Interviewer: The target is a glycoside hydrolase family 20 zincin-like fold domain-containing protein from Muribaculum intestinale, possibly just one domain of it: MQGQITLVRDGKPQSRIVVNSDSPVDRRAADLLQDFVGRISDAKLPVVESKKLKKGDVVIGQGSTEGLTEDGFRLADGDGILYISSGGDKGTFNGVVQLLEDYLGVQYYAADAEDESLQFIVYNHF

The starting binder is a nanobody: EVQLVESGGGLVQAGGSLRLSCVASGISVSSSLLAWYRQPPGNERDWVATIIRRRTIYADSVKGRFTVSRDNAKNTLYLQMNSLEPEDTATYYCWDFQNNIWGQGTLVTVSS

The two are predicted to dock like this:
């Protein structure tokens, strides 16, 4: 199922970045997402630990890994929550890189100052 | 071991141009997330530009004047700086986000 996740609306964070693991790669992936969104929107998405997920969350290091190779990753929407998962220990960083590159290829260069919404089209990547 | 070495800095008059180089070893510039930062004298490092695979984003203060490019054969990232202003005076750094490695920097001085 493809969906759209809004990270920032009208200059305000709409998402949390959720990392519940001790993985250094998951932490670097969260840092990348926070940094990049901050630079293009001036909004700082909070990075949190939370077992209680909510709509708008970007969850790094959780989600289905079925069918993924060791270096593979998945970007999947579940009820308004974006899951970034990996078949191995490095894929979540690459998943965030892919998310940001896809955003830039579709949305970033068309935006103006009044349109501060960030939206992504979610898909699987192996 | 990852290393980044900047070069090409110098003294240039306002309105002039300068191209900085960042030579990488231990990583490939074609597949890495790299950024340019600058540190004006007595100030914190300011973000200049980030290259993420085939896309580049720029700070508003340099957009339209600075261009990032790379030469994969030389494993080198470039920052082409045009229409330089005295406010562009800074030490310029190249940064590898994934490994958190900085180069040593190259000084650019823009005289009025």
């Amino acid at each position: 199922m493809q969906g759209q996740i809004t990270l920032v609306r009208d200059g305000k964070p709409q998402s949390r970045i959720v990392v519940n693991s001790d993985s250094p790669v998951d932490r670097r992936a969260a840092d990348l997402l926070q940094d990049f969104v901050g630079r293009i929107s001036d909004a700082k998405l909070p990075v949190v630990e939370s077992k209680k997920l909510k709509k708008g969350d970007v969850v790094i290091g959780q989600g289905s890994t079925e069918g993924l190779t060791e270096d593979g990753f998945r970007l999947a929407d579940g009820d308004g929550i974006l899951y970034i998962s990996s078949g191995g220990d490095k894929g979540t960083f690459n998943g965030v890189v892919q998310l940001l590159e896809d955003y830039l290829g579709v949305q970033y260069y068309a935006a103006d100052a009044e349109d501060e919404s960030l939206q992504f089209i979610v898909y699987n990547h192996f | 071991e990852v290393q980044l070495v900047e070069s090409g800095g110098g003294l240039v008059q306002a309105g002039g141009s300068l191209r900085l180089s960042c030579v990488a070893s231990g990583i490939s510039v074609s597949s890495s997330l790299l950024a340019w930062y600058r540190q004006p004298p007595g100030n914190e490092r300011d973000w200049v530009a980030t290259i993420i695979r085939r896309r580049t984003i720029y700070a508003d203060s340099v957009k339209g004047r600075f261009t990032v490019s790379r030469d994969n054969a030389k494993n080198t990232l470039y920052l082409q700086m045009n229409s330089l202003e005295p406010e562009d005076t800074a030490t310029y750094y190249c940064w590898d986000f994934q490994n958190n490695i900085w180069g040593q920097g190259t000084l650019v001085t823009v005289s009025s």

Where do they meet?

Designer: On a largely helical surface. Numbering sequentially along each chain, the binder's CDR2 lies against target F36 and the stretch from V97 to G105. CDR3 meets target R28, D31, L32, D35 and F93, CDR1 touches target L32, and framework Y37 and W47 contact target R39. All structures and effects here are a model's predictions, plausible but unconfirmed by measurement.

Interviewer: The first trial is L33I/T56I/F97L. Binder L33 touches target L32, and T56 grazes target Y109. Binder F97 lies against target R28, D31, L32, D35 and F93, with a backbone hydrogen bond to R28. What is the expected affinity change?

Designer: A decrease, with no reliable pose. Leucine may be too small to replace that well-connected ring, but the three mutations can't be separated.

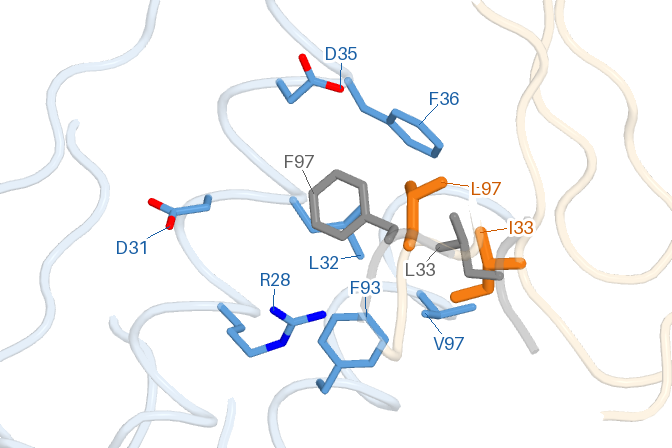
F97L and L33I near target R28, L32 and F93, with old side chains gray, new ones orange and target residues blue. The close-ups each come from a single predicted structure, whose polar contacts are dashed; the text follows the consensus of the predictions, so the two can differ.

Interviewer: Next is L33M/I52V/R54K. Binder L33 meets target L32, I52 meets target V97 and L100, and R54 forms a salt bridge with target E101. Does the target get a stronger partner?

Designer: No, a weaker one is predicted, and its placement is uncertain. Valine might underfill the hydrophobic patch, though that is a guess.

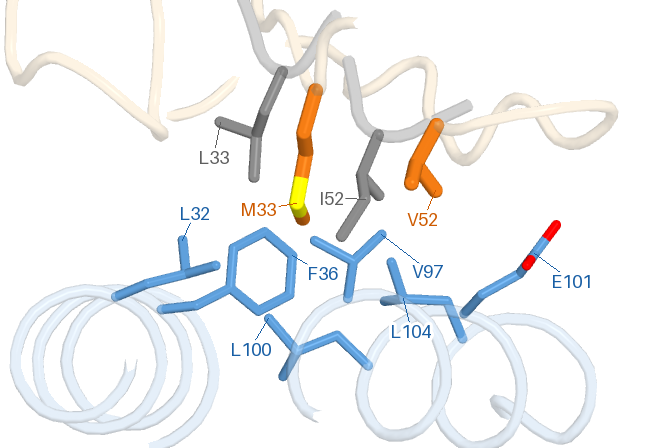
I52V and L33M near target L32, V97 and L100.

Interviewer: Briefly: R54K alone, at that salt bridge to target E101, and binding?

Designer: Essentially no predicted effect. A backbone hydrogen bond to E101 replaces the salt bridge, which suggests the bridge is dispensable here. The starting sequence remains the working design.

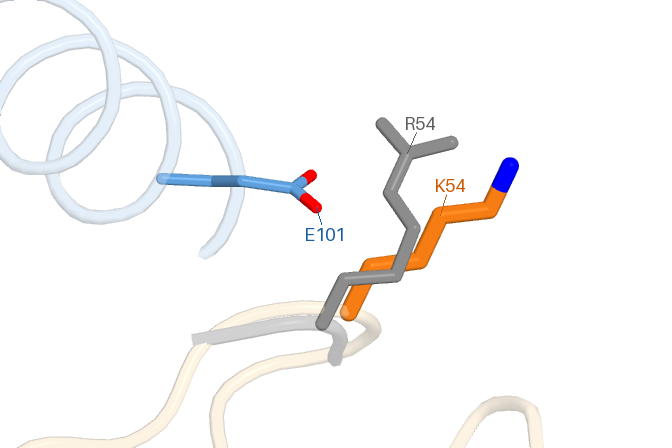
R54K beside target E101.

Interviewer: Now I52L/R53W/Q98Y. Binder I52 touches target V97 and L100. R53 rests on target V97 and E101, with a hydrogen bond to target Q98 and a salt bridge to E101. Binder Q98 touches target F93. How should affinity change?

Designer: A large predicted increase, making this the working design. L52 contacts target L100, E101 and L104. W53 covers target N94 and V97, with a backbone hydrogen bond to E101, while binder R55 gains a salt bridge to E101. Y98 reaches target R28, K90 and F93, adding a backbone hydrogen bond to R28. The aromatics probably bury more surface, though the credit belongs to the set.

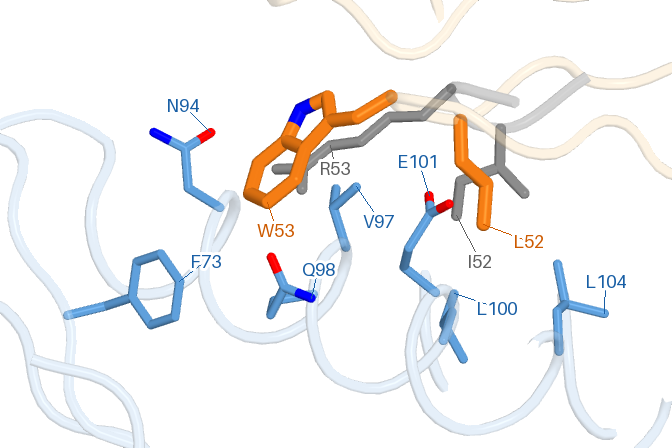
R53W and I52L near target N94, V97, L100 and E101.

Interviewer: Y98E replaces that tyrosine against target R28, K90 and F93. Is it a stronger partner?

Designer: No, a much weaker one in the model. E98 keeps only the F93 contact. Glutamate might seem suited to arginine and lysine, but their long side chains apparently favor a ring to lie against.

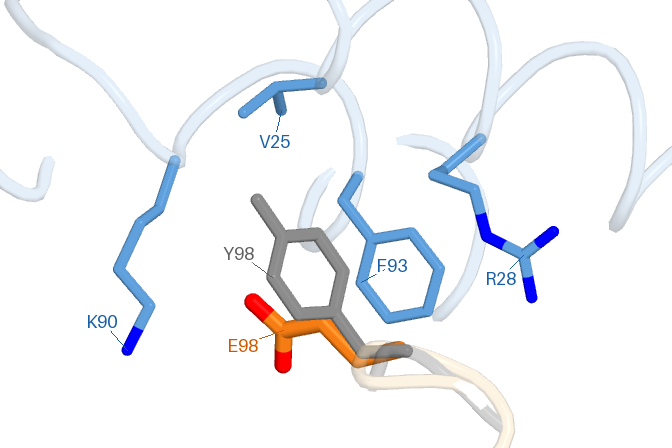
Y98E near target R28, K90 and F93.

Interviewer: Binder T56 has no steady target contact. T56I and binding?

Designer: It improves predicted binding and joins the working design. I56 makes no steady contact either. Binder W53 gains contact with target E101 and R55 loses target G105, so the loop may settle differently, but the contacts offer no clear explanation.

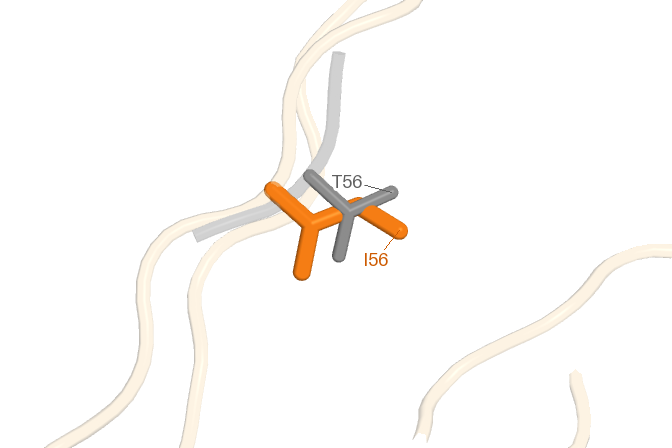
T56I, with no target residue near enough to draw.

Interviewer: Take R55A/F97S/Y98P. Binder R55 touches target E101 and L104, with a backbone hydrogen bond to E101. F97 and Y98 cover the patch around target R28 and F93. What happens to affinity?

Designer: A large decrease is expected, with no dependable pose. Removing both CDR3 rings probably strips away much of the interface.

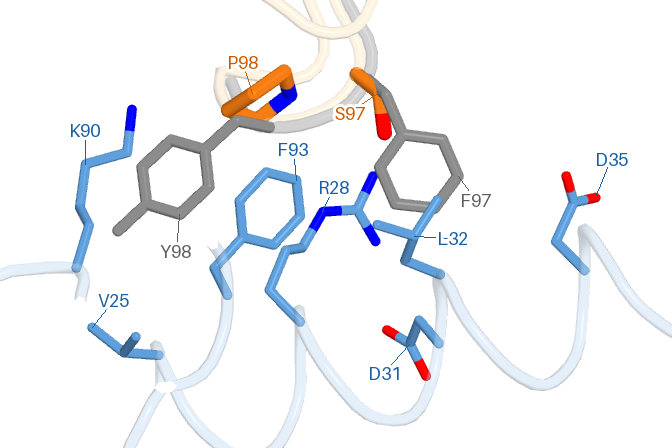
F97S and Y98P overlaid on the working design's pose, near target R28, L32 and F93.

Interviewer: In R54K/I57R/F97P, binder R54 has a backbone hydrogen bond to target E101, I57 touches target F36 and L104, and F97 spans target R28 to F93. A stronger partner?

Designer: No, predicted to be far weaker, and the model can't place it confidently. Arginine brings charge to a hydrophobic patch, while proline removes an aromatic ring and restricts the backbone. Either could hurt.

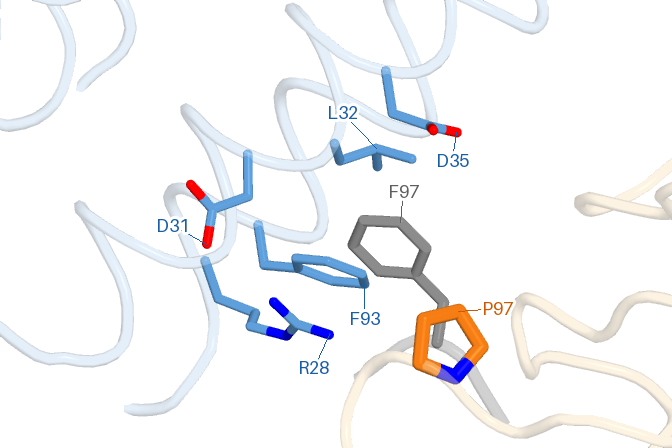
F97P overlaid on the working design's pose, near target R28, D31, L32, D35 and F93.

Interviewer: Then S28T/W53R/R55N. Binder S28 has no steady contact, W53 covers target N94, V97, Q98 and E101, and R55 touches target E101 and L104. The effect on binding?

Designer: The prediction is impaired binding. T28 stays out of contact. R53 hydrogen-bonds to target Q98 and pairs with E101, N55 hydrogen-bonds to E101, and binder R54 pairs with target D102. But the tryptophan's packing disappears, and binder L52 loses target L100. The polar gains seemingly don't repay those losses.

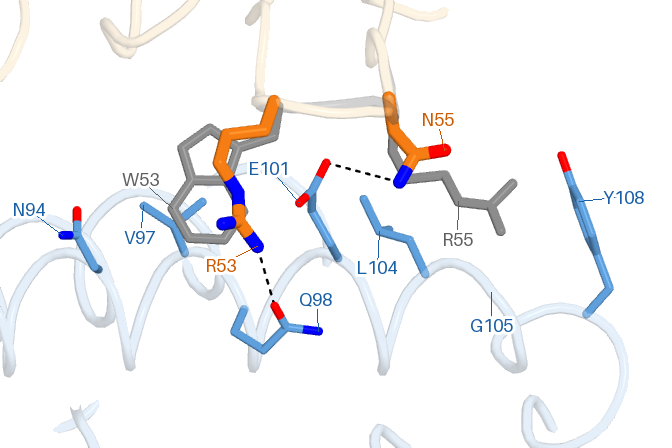
W53R and R55N near target V97, Q98, E101 and L104.

Interviewer: Binder W95 only brushes target R28. What affinity change is expected for W95F?

Designer: A large decrease. F95 has no steady contact, and binder F97 loses its packing against target R28, D31 and D35. The tryptophan probably props F97 in position.

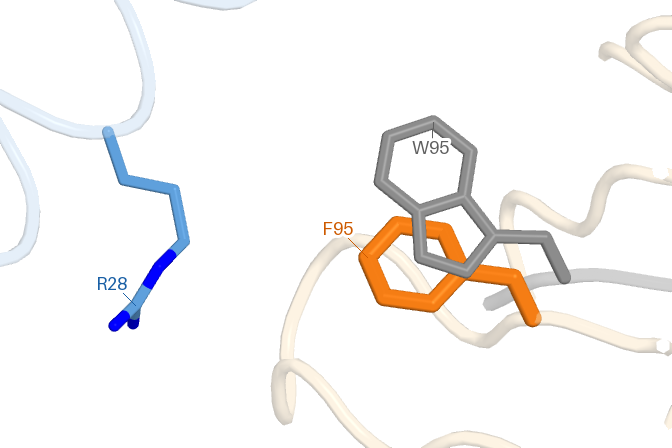
W95F near target R28.

Interviewer: R54K/W95P/Y98R alters that tryptophan beside target R28, binder R54 at target E101, and Y98 against target R28, K90 and F93. Stronger than the working design?

Designer: No, much weaker by prediction, without a trustworthy pose. Proline may remove the support for CDR3, and the new arginine would face positively charged target residues.

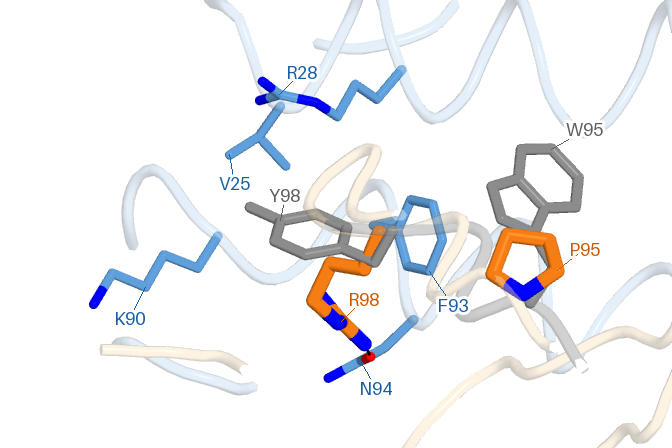
Y98R and W95P near target R28, K90 and F93.

Interviewer: R54K alone again, now that binder R54 contacts target E101 through a backbone hydrogen bond. And binding?

Designer: This time the model says it suffers. K54 keeps the bond, and binder R55 even gains contacts with target E101 and G105, so the contacts don't account for it. A mutation that is neutral in one background needn't be in another.

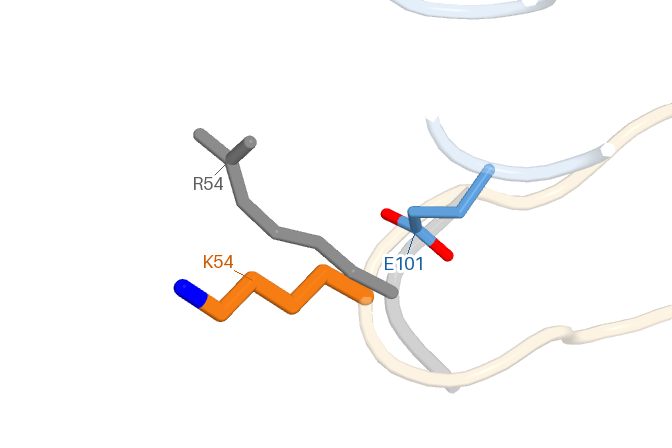
R54K next to target E101.

Interviewer: Consider R55L/F97R/N100K. Binder R55 touches target E101 and L104, F97 fills the patch around target L32 and F93, and N100 skims target R28. Which way does affinity go?

Designer: Sharply down in the prediction, with no settled pose. Losing the ring and placing two positive charges near target R28 are both plausible causes.

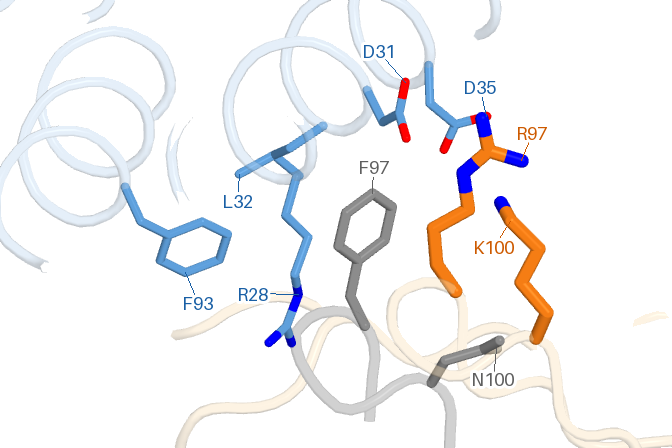
F97R and N100K near target R28, D31, D35 and F93.

Interviewer: W53F changes the ring lying on target N94, V97, Q98 and E101. Does that make a stronger partner?

Designer: No, a weaker one is expected. F53 touches the same residues and keeps the backbone hydrogen bond. Tryptophan's broader ring presumably covers them more fully.

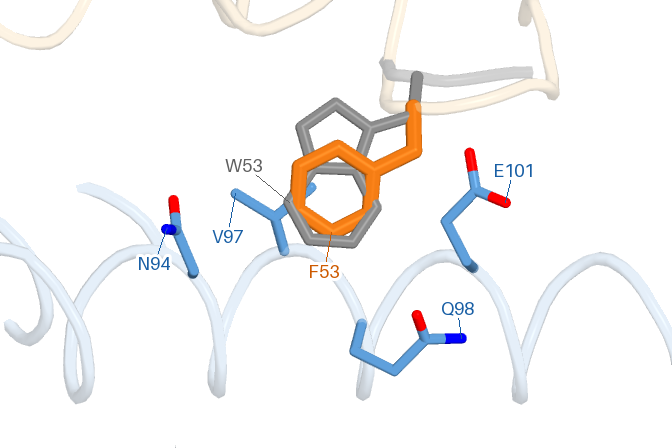
W53F near target N94, V97, Q98 and E101.

Interviewer: For L33F/R54L/R55K, binder L33 touches target L32, R54 and R55 make backbone hydrogen bonds to target E101, and R55 also meets target L104. Binding?

Designer: Severely impaired, the model predicts. F33 adds target F93 and V97, and L54 and K55 keep the backbone bonds. However, position 55 loses target L104 and binder W53 loses its packing on E101. The bulky F33 may crowd the interface, but it isn't tested alone.

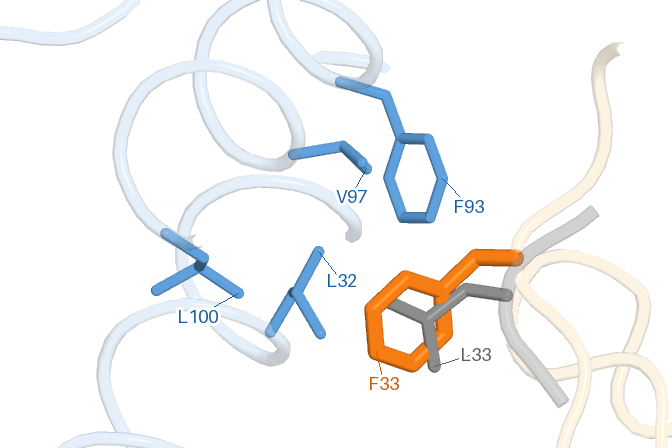
L33F near target L32, F93 and V97.

Interviewer: Binder S31 makes no steady contact. What is the expected affinity change for S31D?

Designer: None to speak of. D31 doesn't engage the target either, so its charge probably faces solvent. It isn't kept.

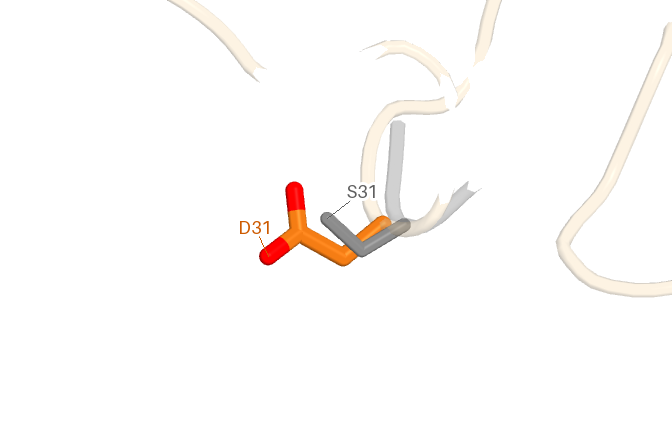
S31D, with no target residue within drawing range.

Interviewer: Now L52F/F97I/N100G. Binder L52 touches target L100 and E101, F97 lies on target R28, D31, L32, D35 and F93, and N100 grazes R28. A stronger partner?

Designer: No, a far weaker one in the model. F52 adds target F36 and L104, but I97 merely grazes target L32 and F93, and G100 has no steady contact. The diminished CDR3 contact likely outweighs the additions.

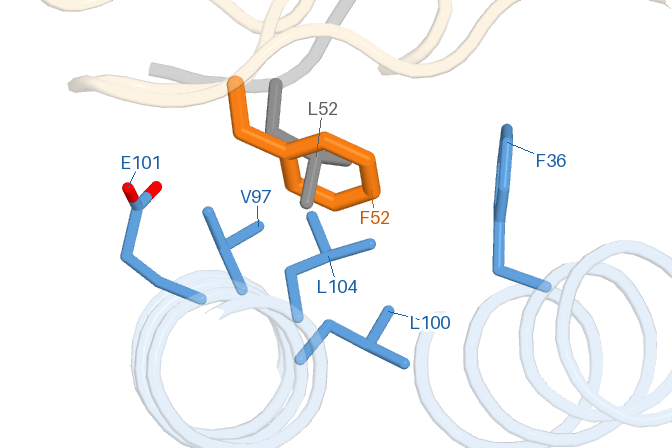
L52F near target F36, L100, E101 and L104.

Interviewer: N100L alone, at that light contact with target R28, and binding?

Designer: It is predicted to impair it. Binder L100 does pack against R28, but F97 loses both its packing and its backbone hydrogen bond there. Despite new contacts with target F36 and V97 elsewhere, the leucine seems to displace a more valuable interaction.

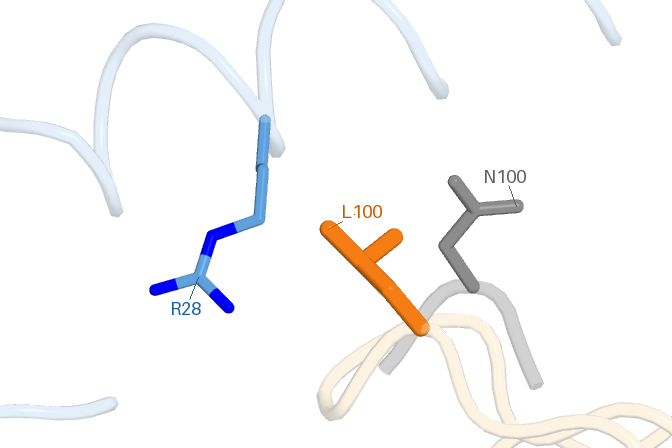
N100L beside target R28.

Interviewer: Take L33I/R54K/R55G. Binder L33 touches target L32, R54 and R55 have backbone hydrogen bonds to target E101, and R55 lies against E101 and L104. What change in affinity is expected?

Designer: An increase, so this becomes the working design. I33 trades target L32 for F93 and V97, K54 and G55 keep the backbone bonds, and binder I57 gains target I40. Glycine may let the loop fit more closely, but no mutation can take individual credit, and R54K alone was unfavorable in this background.

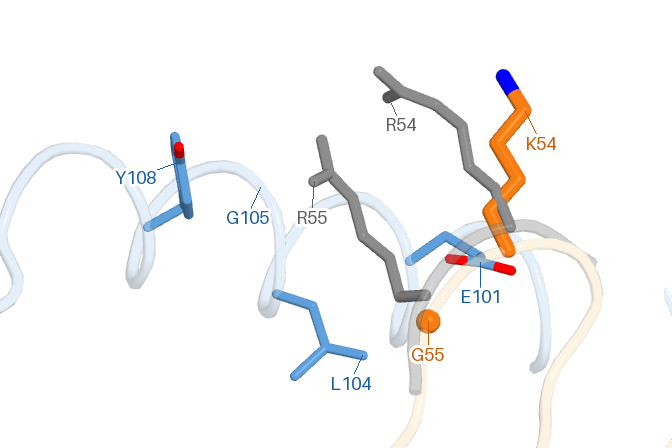
R55G and R54K near target E101, L104 and G105.

Interviewer: Which design is best overall?

Designer: That one, carrying L33I/I52L/R53W/R54K/R55G/T56I/Q98Y. It has a confidently modelled interface and far better predicted binding than the start: EVQLVESGGGLVQAGGSLRLSCVASGISVSSSILAWYRQPPGNERDWVATILWKGIIYADSVKGRFTVSRDNAKNTLYLQMNSLEPEDTATYYCWDFYNNIWGQGTLVTVSS

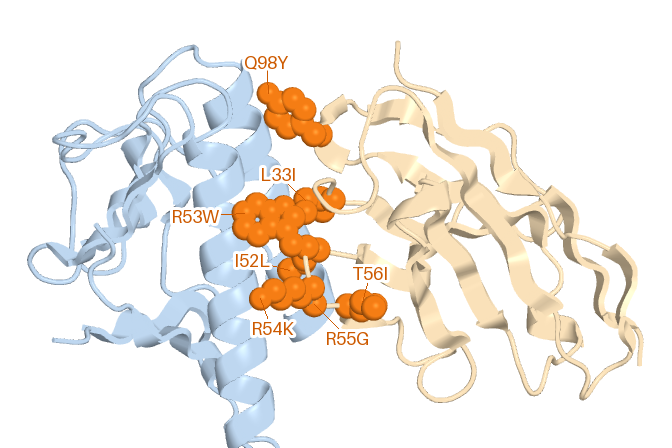
The final complex, with the target pale blue, the binder pale orange and side chains that differ from the start as orange spheres.

Interviewer: What does this target want from a binder?

Designer: The predictions favor three aromatics: binder W53 over target N94, V97, Q98 and E101, F97 across target R28, D31, L32, D35 and F93, and Y98 against target R28, K90 and F93. Binder W95 appears to support F97. Every variant replacing F97 fares worse, although always alongside other mutations.

Around them, the best design has aliphatic side chains: I33 on target F93 and V97, L52 on target L100, and I57 on target F36, I40 and L104. Isoleucine is favored at binder 56 without a direct contact. Binder residues 53 to 55 hold target E101 through backbone hydrogen bonds, with no salt bridge needed, while framework Y37 and W47 hold target R39.

The predictions argue against shrinking the rings at binder 53 or 95, putting charge at 98 or leucine at 100, and gaining new contacts at the expense of the aromatic ones.